# Shaping a minibinder against a bacterial esterase

The target is a bacterial esterase, an enzyme that hydrolyses ester bonds, and the chain shown may be one domain of it. The site combines an exposed loop with a neighbouring helix that carries both hydrophobic and positively charged side chains.

Target sequence: MILYIHGFASSGLGAKAKAVRDYFKEEAYAPSLSYVPDLAVDTLEQLARHCRRREEPLHLIGSSLGGFYALYLAERYGCKAVLINPSLRPWTTLAAHTGTGTNYYDGARFEWTPRHVESLKKYRIDTPSHPERILLMLQTGDEVLDYRQALELLPDSPRILEEGGSHSFEGFERHLPKIAGFFSSDHQCNVL

Starting sequence of the 92-residue minibinder: MDKGDKIDILPSYADEKYVYFIILLRVDGRNKIYNARMLRSDVPDTPEAIKKEKEEVAKIAYEKVKNGEYLGNTELVHTKELGLRRLSEVLN

Predicted starting complex, target first:
């Protein structure tokens, strides 16, 4: 399974989720997660356990807040993860969004609370045990997040670092072949 | 169900209007996974009734896929009025 993990107030209907489904076809899944962190993580962990029971490989692609969740899952379940403009300390930025939110794709209203913000800290990863399983994809033009945070927190992880671009990661789809190659590689043996 | 075929359901969450869940199908040796939502007002608000309705919706999805109907890789919505539909078919 190639699991795409969307960001805050988003869904499995987003442009990057569509690009992942179009490229990976039946291997790809993009869940529409709850805005509540504990519910989102519970859903993701149920999917990871499902793959483990079936001896099915699990690979992760996470954008923004979804990158934070992908890092957590990668550490807990031993998966490879691609993090796209990730928010690795999301409580620092999402505290400003407390109150009534609206899901970008279906218009559903939700209440984002300080308790939800605080609950994110339970899934924090300081130092991944296997940084070689984490591919950073960063654009220096990210107007929402400082791309240097991810570089500082994951100094030993491979990266695609592009000058310019945006938080949405402009031209994301051109990297799908590299993402596929990363998931197929054996980092222990340094294949290639 | 045919031998080797499987239906699994994973819970997700609910809002005021919908119950959201994941349908995991194995059909003729292939895996298919769907985001699904069902209308809360169609179901008694008990854990037992909600579980039973999820199982019925998942059976409908299985039968559609087994009969060659394209459900895509989009989200599914179930109501008593419309049955199981792709979410794109009910959005304008």

All structures and binding outcomes here come from computation, not experiment. Each mutant is made from, and compared with, the best design so far, called the parent sequence.

## The strands facing the target helix

Q: What does K6E, on the binder's first strand, do?

A: Predicted binding is improved. K6 has no stable partner, whereas E6 forms a salt bridge with the target's R54. Offering a negative charge to this arginine probably explains the gain, and E6 enters the parent sequence.

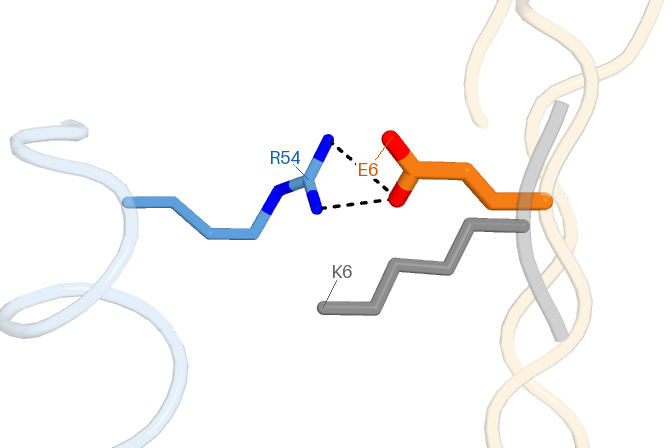
K6E beside target R54, with the old side chain in gray, the new one in orange and the target in blue. In every panel, a dashed line is a polar contact in that particular model; some don't hold up in repeat predictions, and the text doesn't count them.

Q: How do L24M on the second strand and E75S in a loop fare together?

A: The mutant scores far below the parent sequence. M24 rests against the target's H50, as leucine does, but S75 only grazes target L13 and S32, losing the hydrogen bond that E75 makes to S32. Serine may be too short, though methionine's different shape could also matter. Neither change is kept.

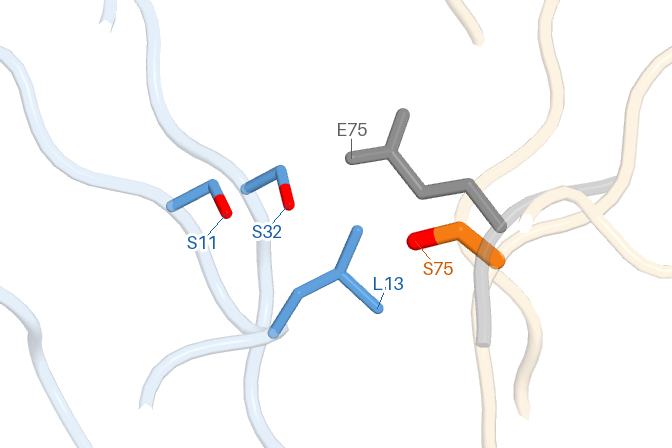
E75S with target S11, L13 and S32.

Q: What about L24S with R26Y, both on the second strand?

A: The pair is predicted to be very damaging. S24 hydrogen-bonds to the target's H50 instead of packing against it, and Y26 replaces a like-charge encounter with target R54 by packing and a hydrogen bond. However, binder L10 loses target Q46 and L47, and binder I22 loses target Y29. The new polar contacts apparently cannot repay the lost packing.

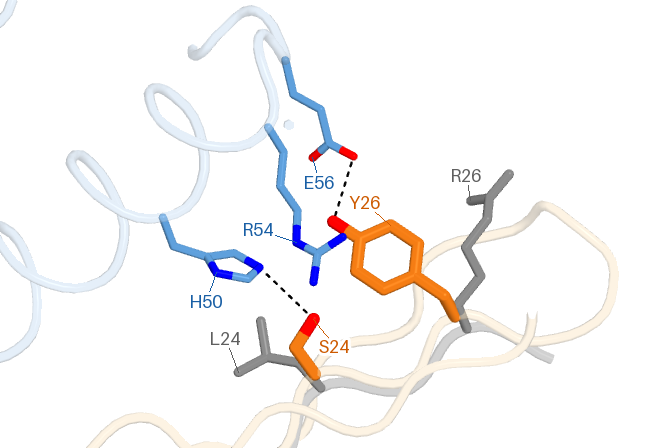
L24S and R26Y with target H50, R54 and E56.

Q: Suppose the same strand takes I22F and L24Q. What follows?

A: Predicted binding is sharply reduced. In the parent sequence, I22 lies against the target's Y29 and L47, and L24 against its H50. The mutant cannot be placed reliably on the target, so its contacts are unknown. Crowding by the ring and the polarity of glutamine are both plausible causes.

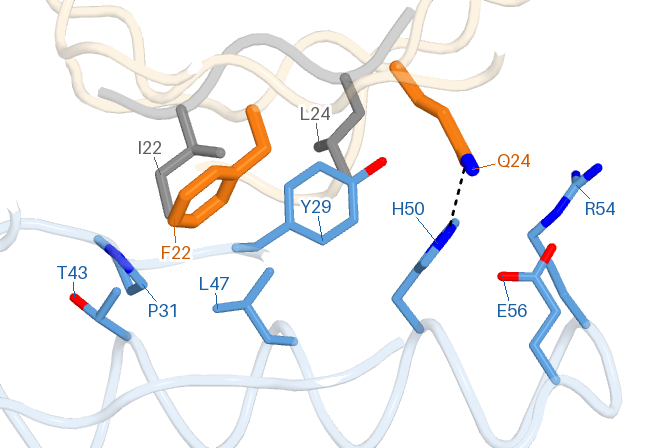
I22F and L24Q with target residues including Y29, L47 and H50.

Q: And I22T on its own?

A: This mutant scores far below the parent sequence. Threonine is branched like isoleucine, but smaller and polar, and it keeps no lasting contact with the target's Y29 or L47. That patch seems to need a hydrophobic partner of the right size, so I22 stays.

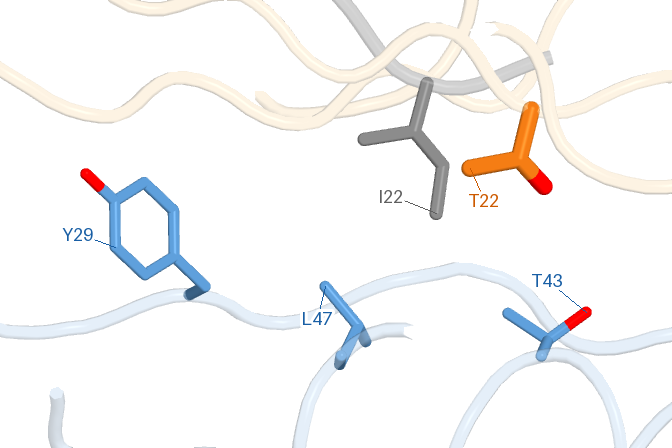
I22T with target Y29, T43 and L47.

## The third strand and the target loops

Q: What happens when D28K, in a binder loop, accompanies I33H on the third strand?

A: The combination is predicted to be advantageous, and both changes carry forward. Position 28 has no persistent target contact before or after. I33 touches the target's M1 and Y29, H33 keeps only Y29, and binder D8 gains packing against target H50. These contacts do not clearly explain the improvement or show which change earns it.

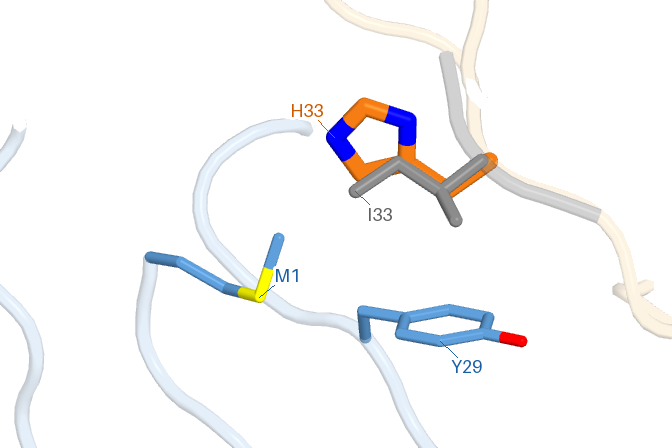
I33H with target M1 and Y29.

Q: Further along that strand, what does R37E do?

A: It is predicted to be severely damaging. R37 forms a salt bridge with the target's D106, and with glutamate there the complex has no dependable modelled arrangement. Repulsion between two acidic side chains is the likely reason. The parent sequence keeps R37.

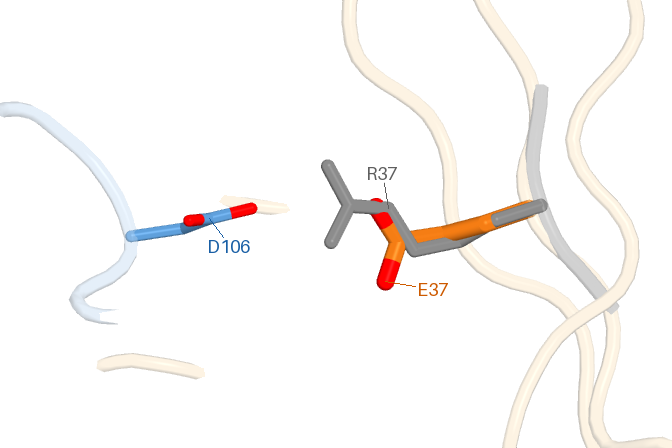
R37E laid onto the earlier design's pose, with target D106.

Q: How does N35F, also on the third strand, compare?

A: Predicted binding is greatly reduced. N35 hydrogen-bonds to the target's Y29 and S32 and to the backbone at A30 and S32. F35 still lies against target Y29 and P31, with a backbone hydrogen bond to Y29, but its ring cannot stand in for an amide that both donates and accepts hydrogen bonds. Losing that network probably drives the fall, and N35 stays.

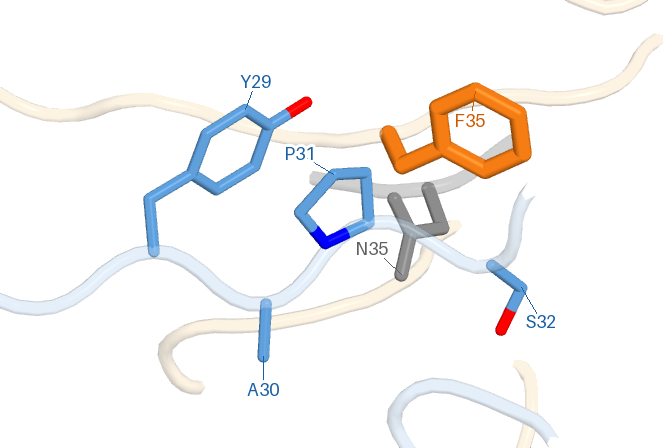
N35F with target Y29, A30, P31 and S32.

## Along the first strand

Q: Back at binder position 6, what comes of E6W?

A: The mutant scores above the parent sequence and replaces it. The salt bridge from E6 to target R54 gives way to tryptophan packing against target H50 and R54, while binder D8 picks up a salt bridge to R54 and a hydrogen bond to H50. A broad ring suits these flat side chains, so the binder plausibly gains packing without giving up charge pairing here. The gain comes even though binder R37 loses its bridge to target D106.

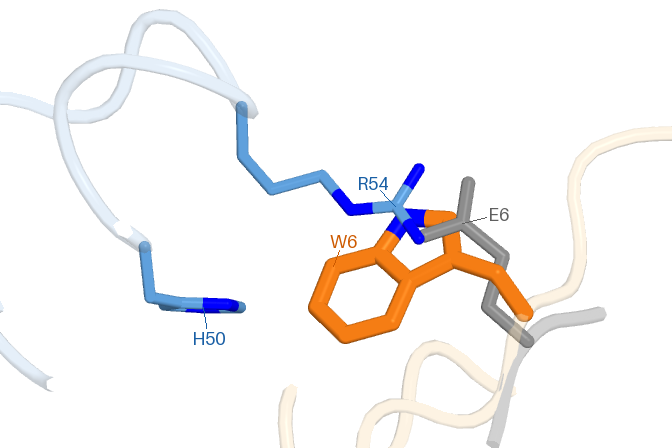
E6W with target H50 and R54.

Q: What if W6E is combined with L10I on the same strand?

A: Predicted binding is essentially unchanged. E6 bridges to target R54 again, and binder D8 loses its polar links to target H50 and R54. I10 contacts the target's Q46 and L47, as leucine does. Since glutamate alone ranks below tryptophan at position 6, L10I may be making up the difference. The parent sequence remains as it is.

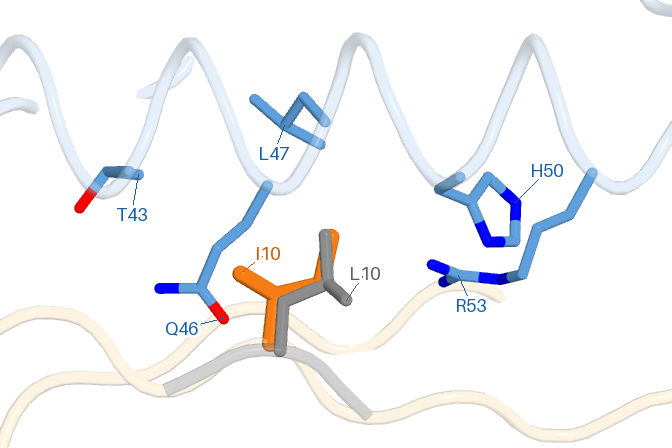
L10I with target residues including Q46, L47 and H50.

Q: Where does L10V land when paired with H33L on the third strand?

A: It scores far below the parent sequence. The smaller V10 touches target T43 and Q46 but no longer L47. L33 keeps target Y29 but lacks the contact with M1 and the hydrogen bond to the A28 backbone that H33 makes in the current parent sequence. Binder I22 and N35 also lose target Y29, suggesting a wider shift that cannot be assigned to either change alone.

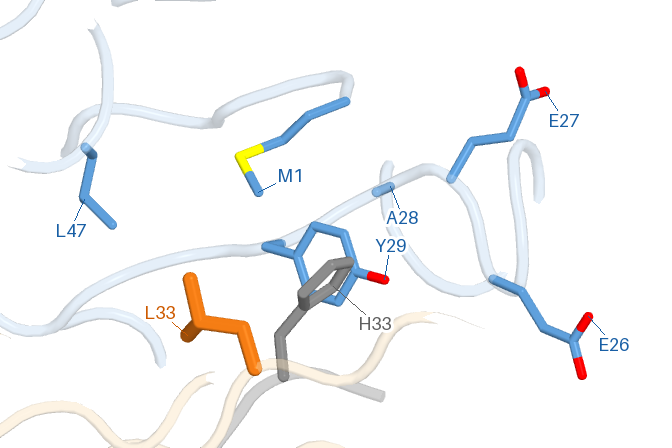
H33L with target residues including M1, A28 and Y29.

## The binder's loop and the sheet contacts

Q: What is the effect of two acidic loop changes, N73D and T74E?

A: They are predicted to be tolerated, with no clear gain, and are not kept. D73 leans on the target's R21, which N73 only brushes, but it also approaches the like-charged target D22. E74 gives up threonine's packing against R21 and just skims target L13. The gains and losses may simply cancel.

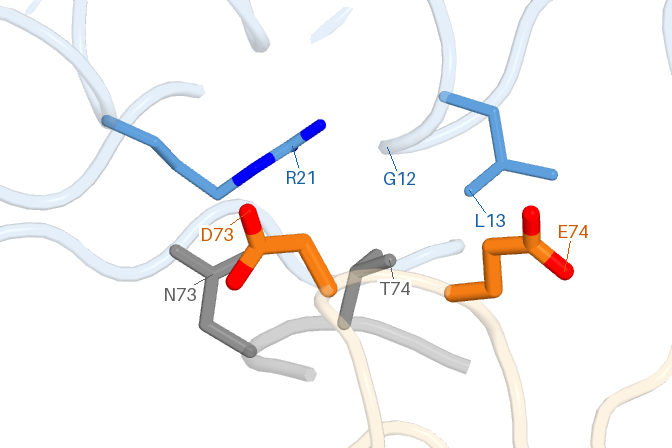
N73D and T74E with target G12, L13 and R21.

Q: How does L10I fare alongside the loop change Y70D?

A: Predicted binding is improved, and both changes join the parent sequence. I10 retains target Q46 and L47, while neither residue at position 70 holds a target contact. Binder P11 gains a backbone hydrogen bond to target Q46, and binder R37 regains target D106. That P11 bond appears in both mutants carrying I10, hinting that isoleucine seats the strand better, although Y70D may contribute too.

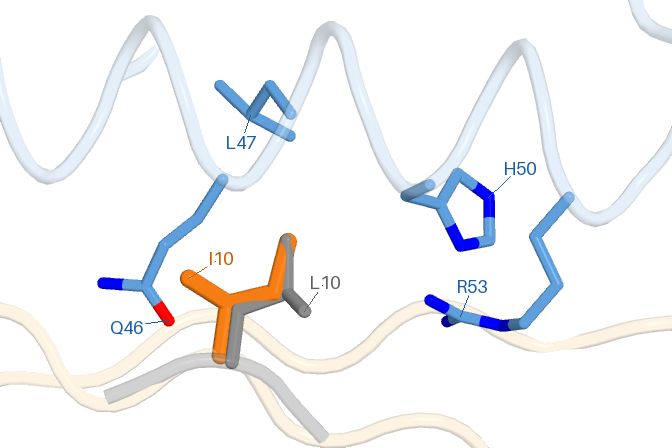
L10I with target Q46, L47, H50 and R53.

Q: What does lengthening a first-strand side chain with D8E do?

A: The mutant scores about level with the parent sequence, which keeps D8. Both residues pack against and hydrogen-bond to target H50, and both form salt bridges with target R53 and R54. Reach seems to matter little as long as the acid is present.

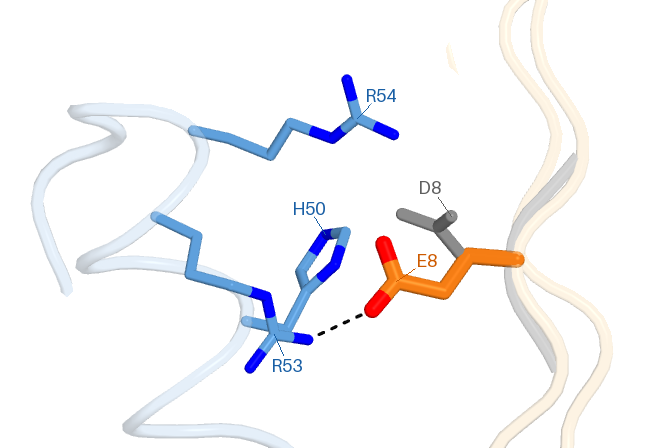
D8E with target H50, R53 and R54.

Q: And N73E alone, in the loop?

A: Predicted binding is about the same, so N73 stays. Asparagine rests on the target's R21 in this parent sequence, whereas glutamate hardly meets it. An opposite charge nearby does not guarantee a salt bridge.

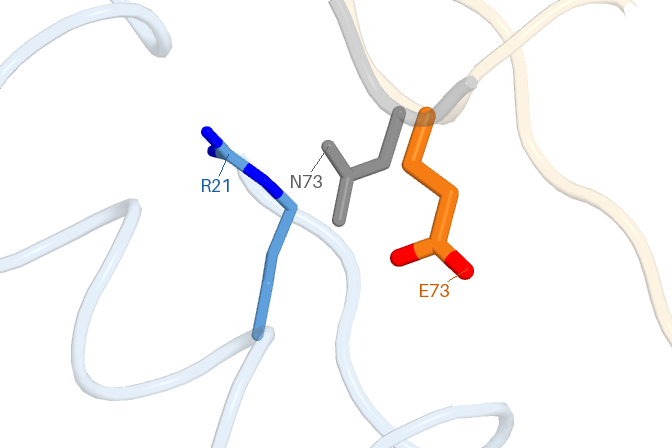
N73E with target R21.

Q: What happens with N35E on the third strand?

A: The change is predicted to be strongly damaging and is dropped. E35 keeps the packing against target Y29 and P31 and the hydrogen bond to the S32 backbone, but loses asparagine's bonds to the Y29 and S32 side chains and the A30 backbone. Glutamate is longer and its charged side chain cannot donate hydrogen bonds, so, like phenylalanine, it probably cannot satisfy this loop.

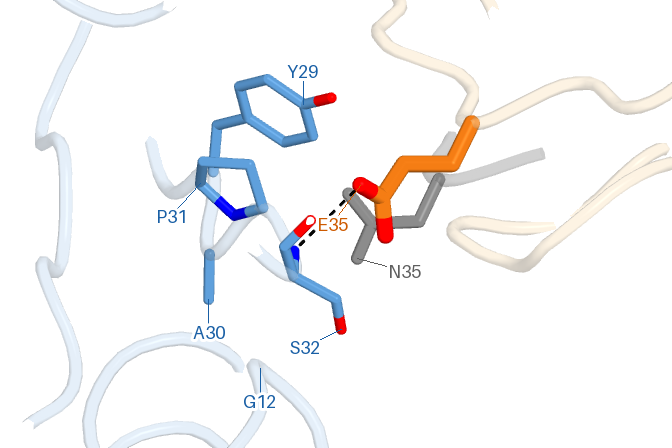
N35E with target residues including Y29, A30, P31 and S32.

## The interface as a whole

The best design overall carries K6W, L10I, D28K, I33H and Y70D. It scores far above the starting design, and its interface is predicted with confidence.

Final sequence: MDKGDWIDIIPSYADEKYVYFIILLRVKGRNKHYNARMLRSDVPDTPEAIKKEKEEVAKIAYEKVKNGEDLGNTELVHTKELGLRRLSEVLN

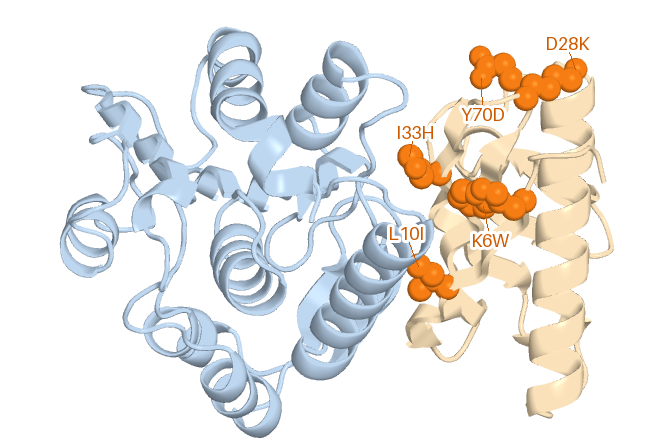
The final complex, with the target in pale blue, the binder in pale orange and side chains that differ from the start as orange spheres.

Against the target's helix, the predictions favor tryptophan at binder position 6, either acidic residue at 8, and aliphatic packing from I10, I22 and L24. Against the target's loops, they favor asparagine at binder position 35 for its hydrogen-bond network and arginine at 37 opposite target D106. Binder H33 and E75 also belong to the favored set, though the evidence comes only from paired changes, while position 73 accepts an amide or an acid.

The predictions argue against polar replacements at binder positions 22 and 24, a ring or an acid at 35, and a negative charge at 37. Above all, they favor keeping the close fit around the target's Y29, S32 and L47, since new hydrogen bonds elsewhere do not appear to make up for its loss.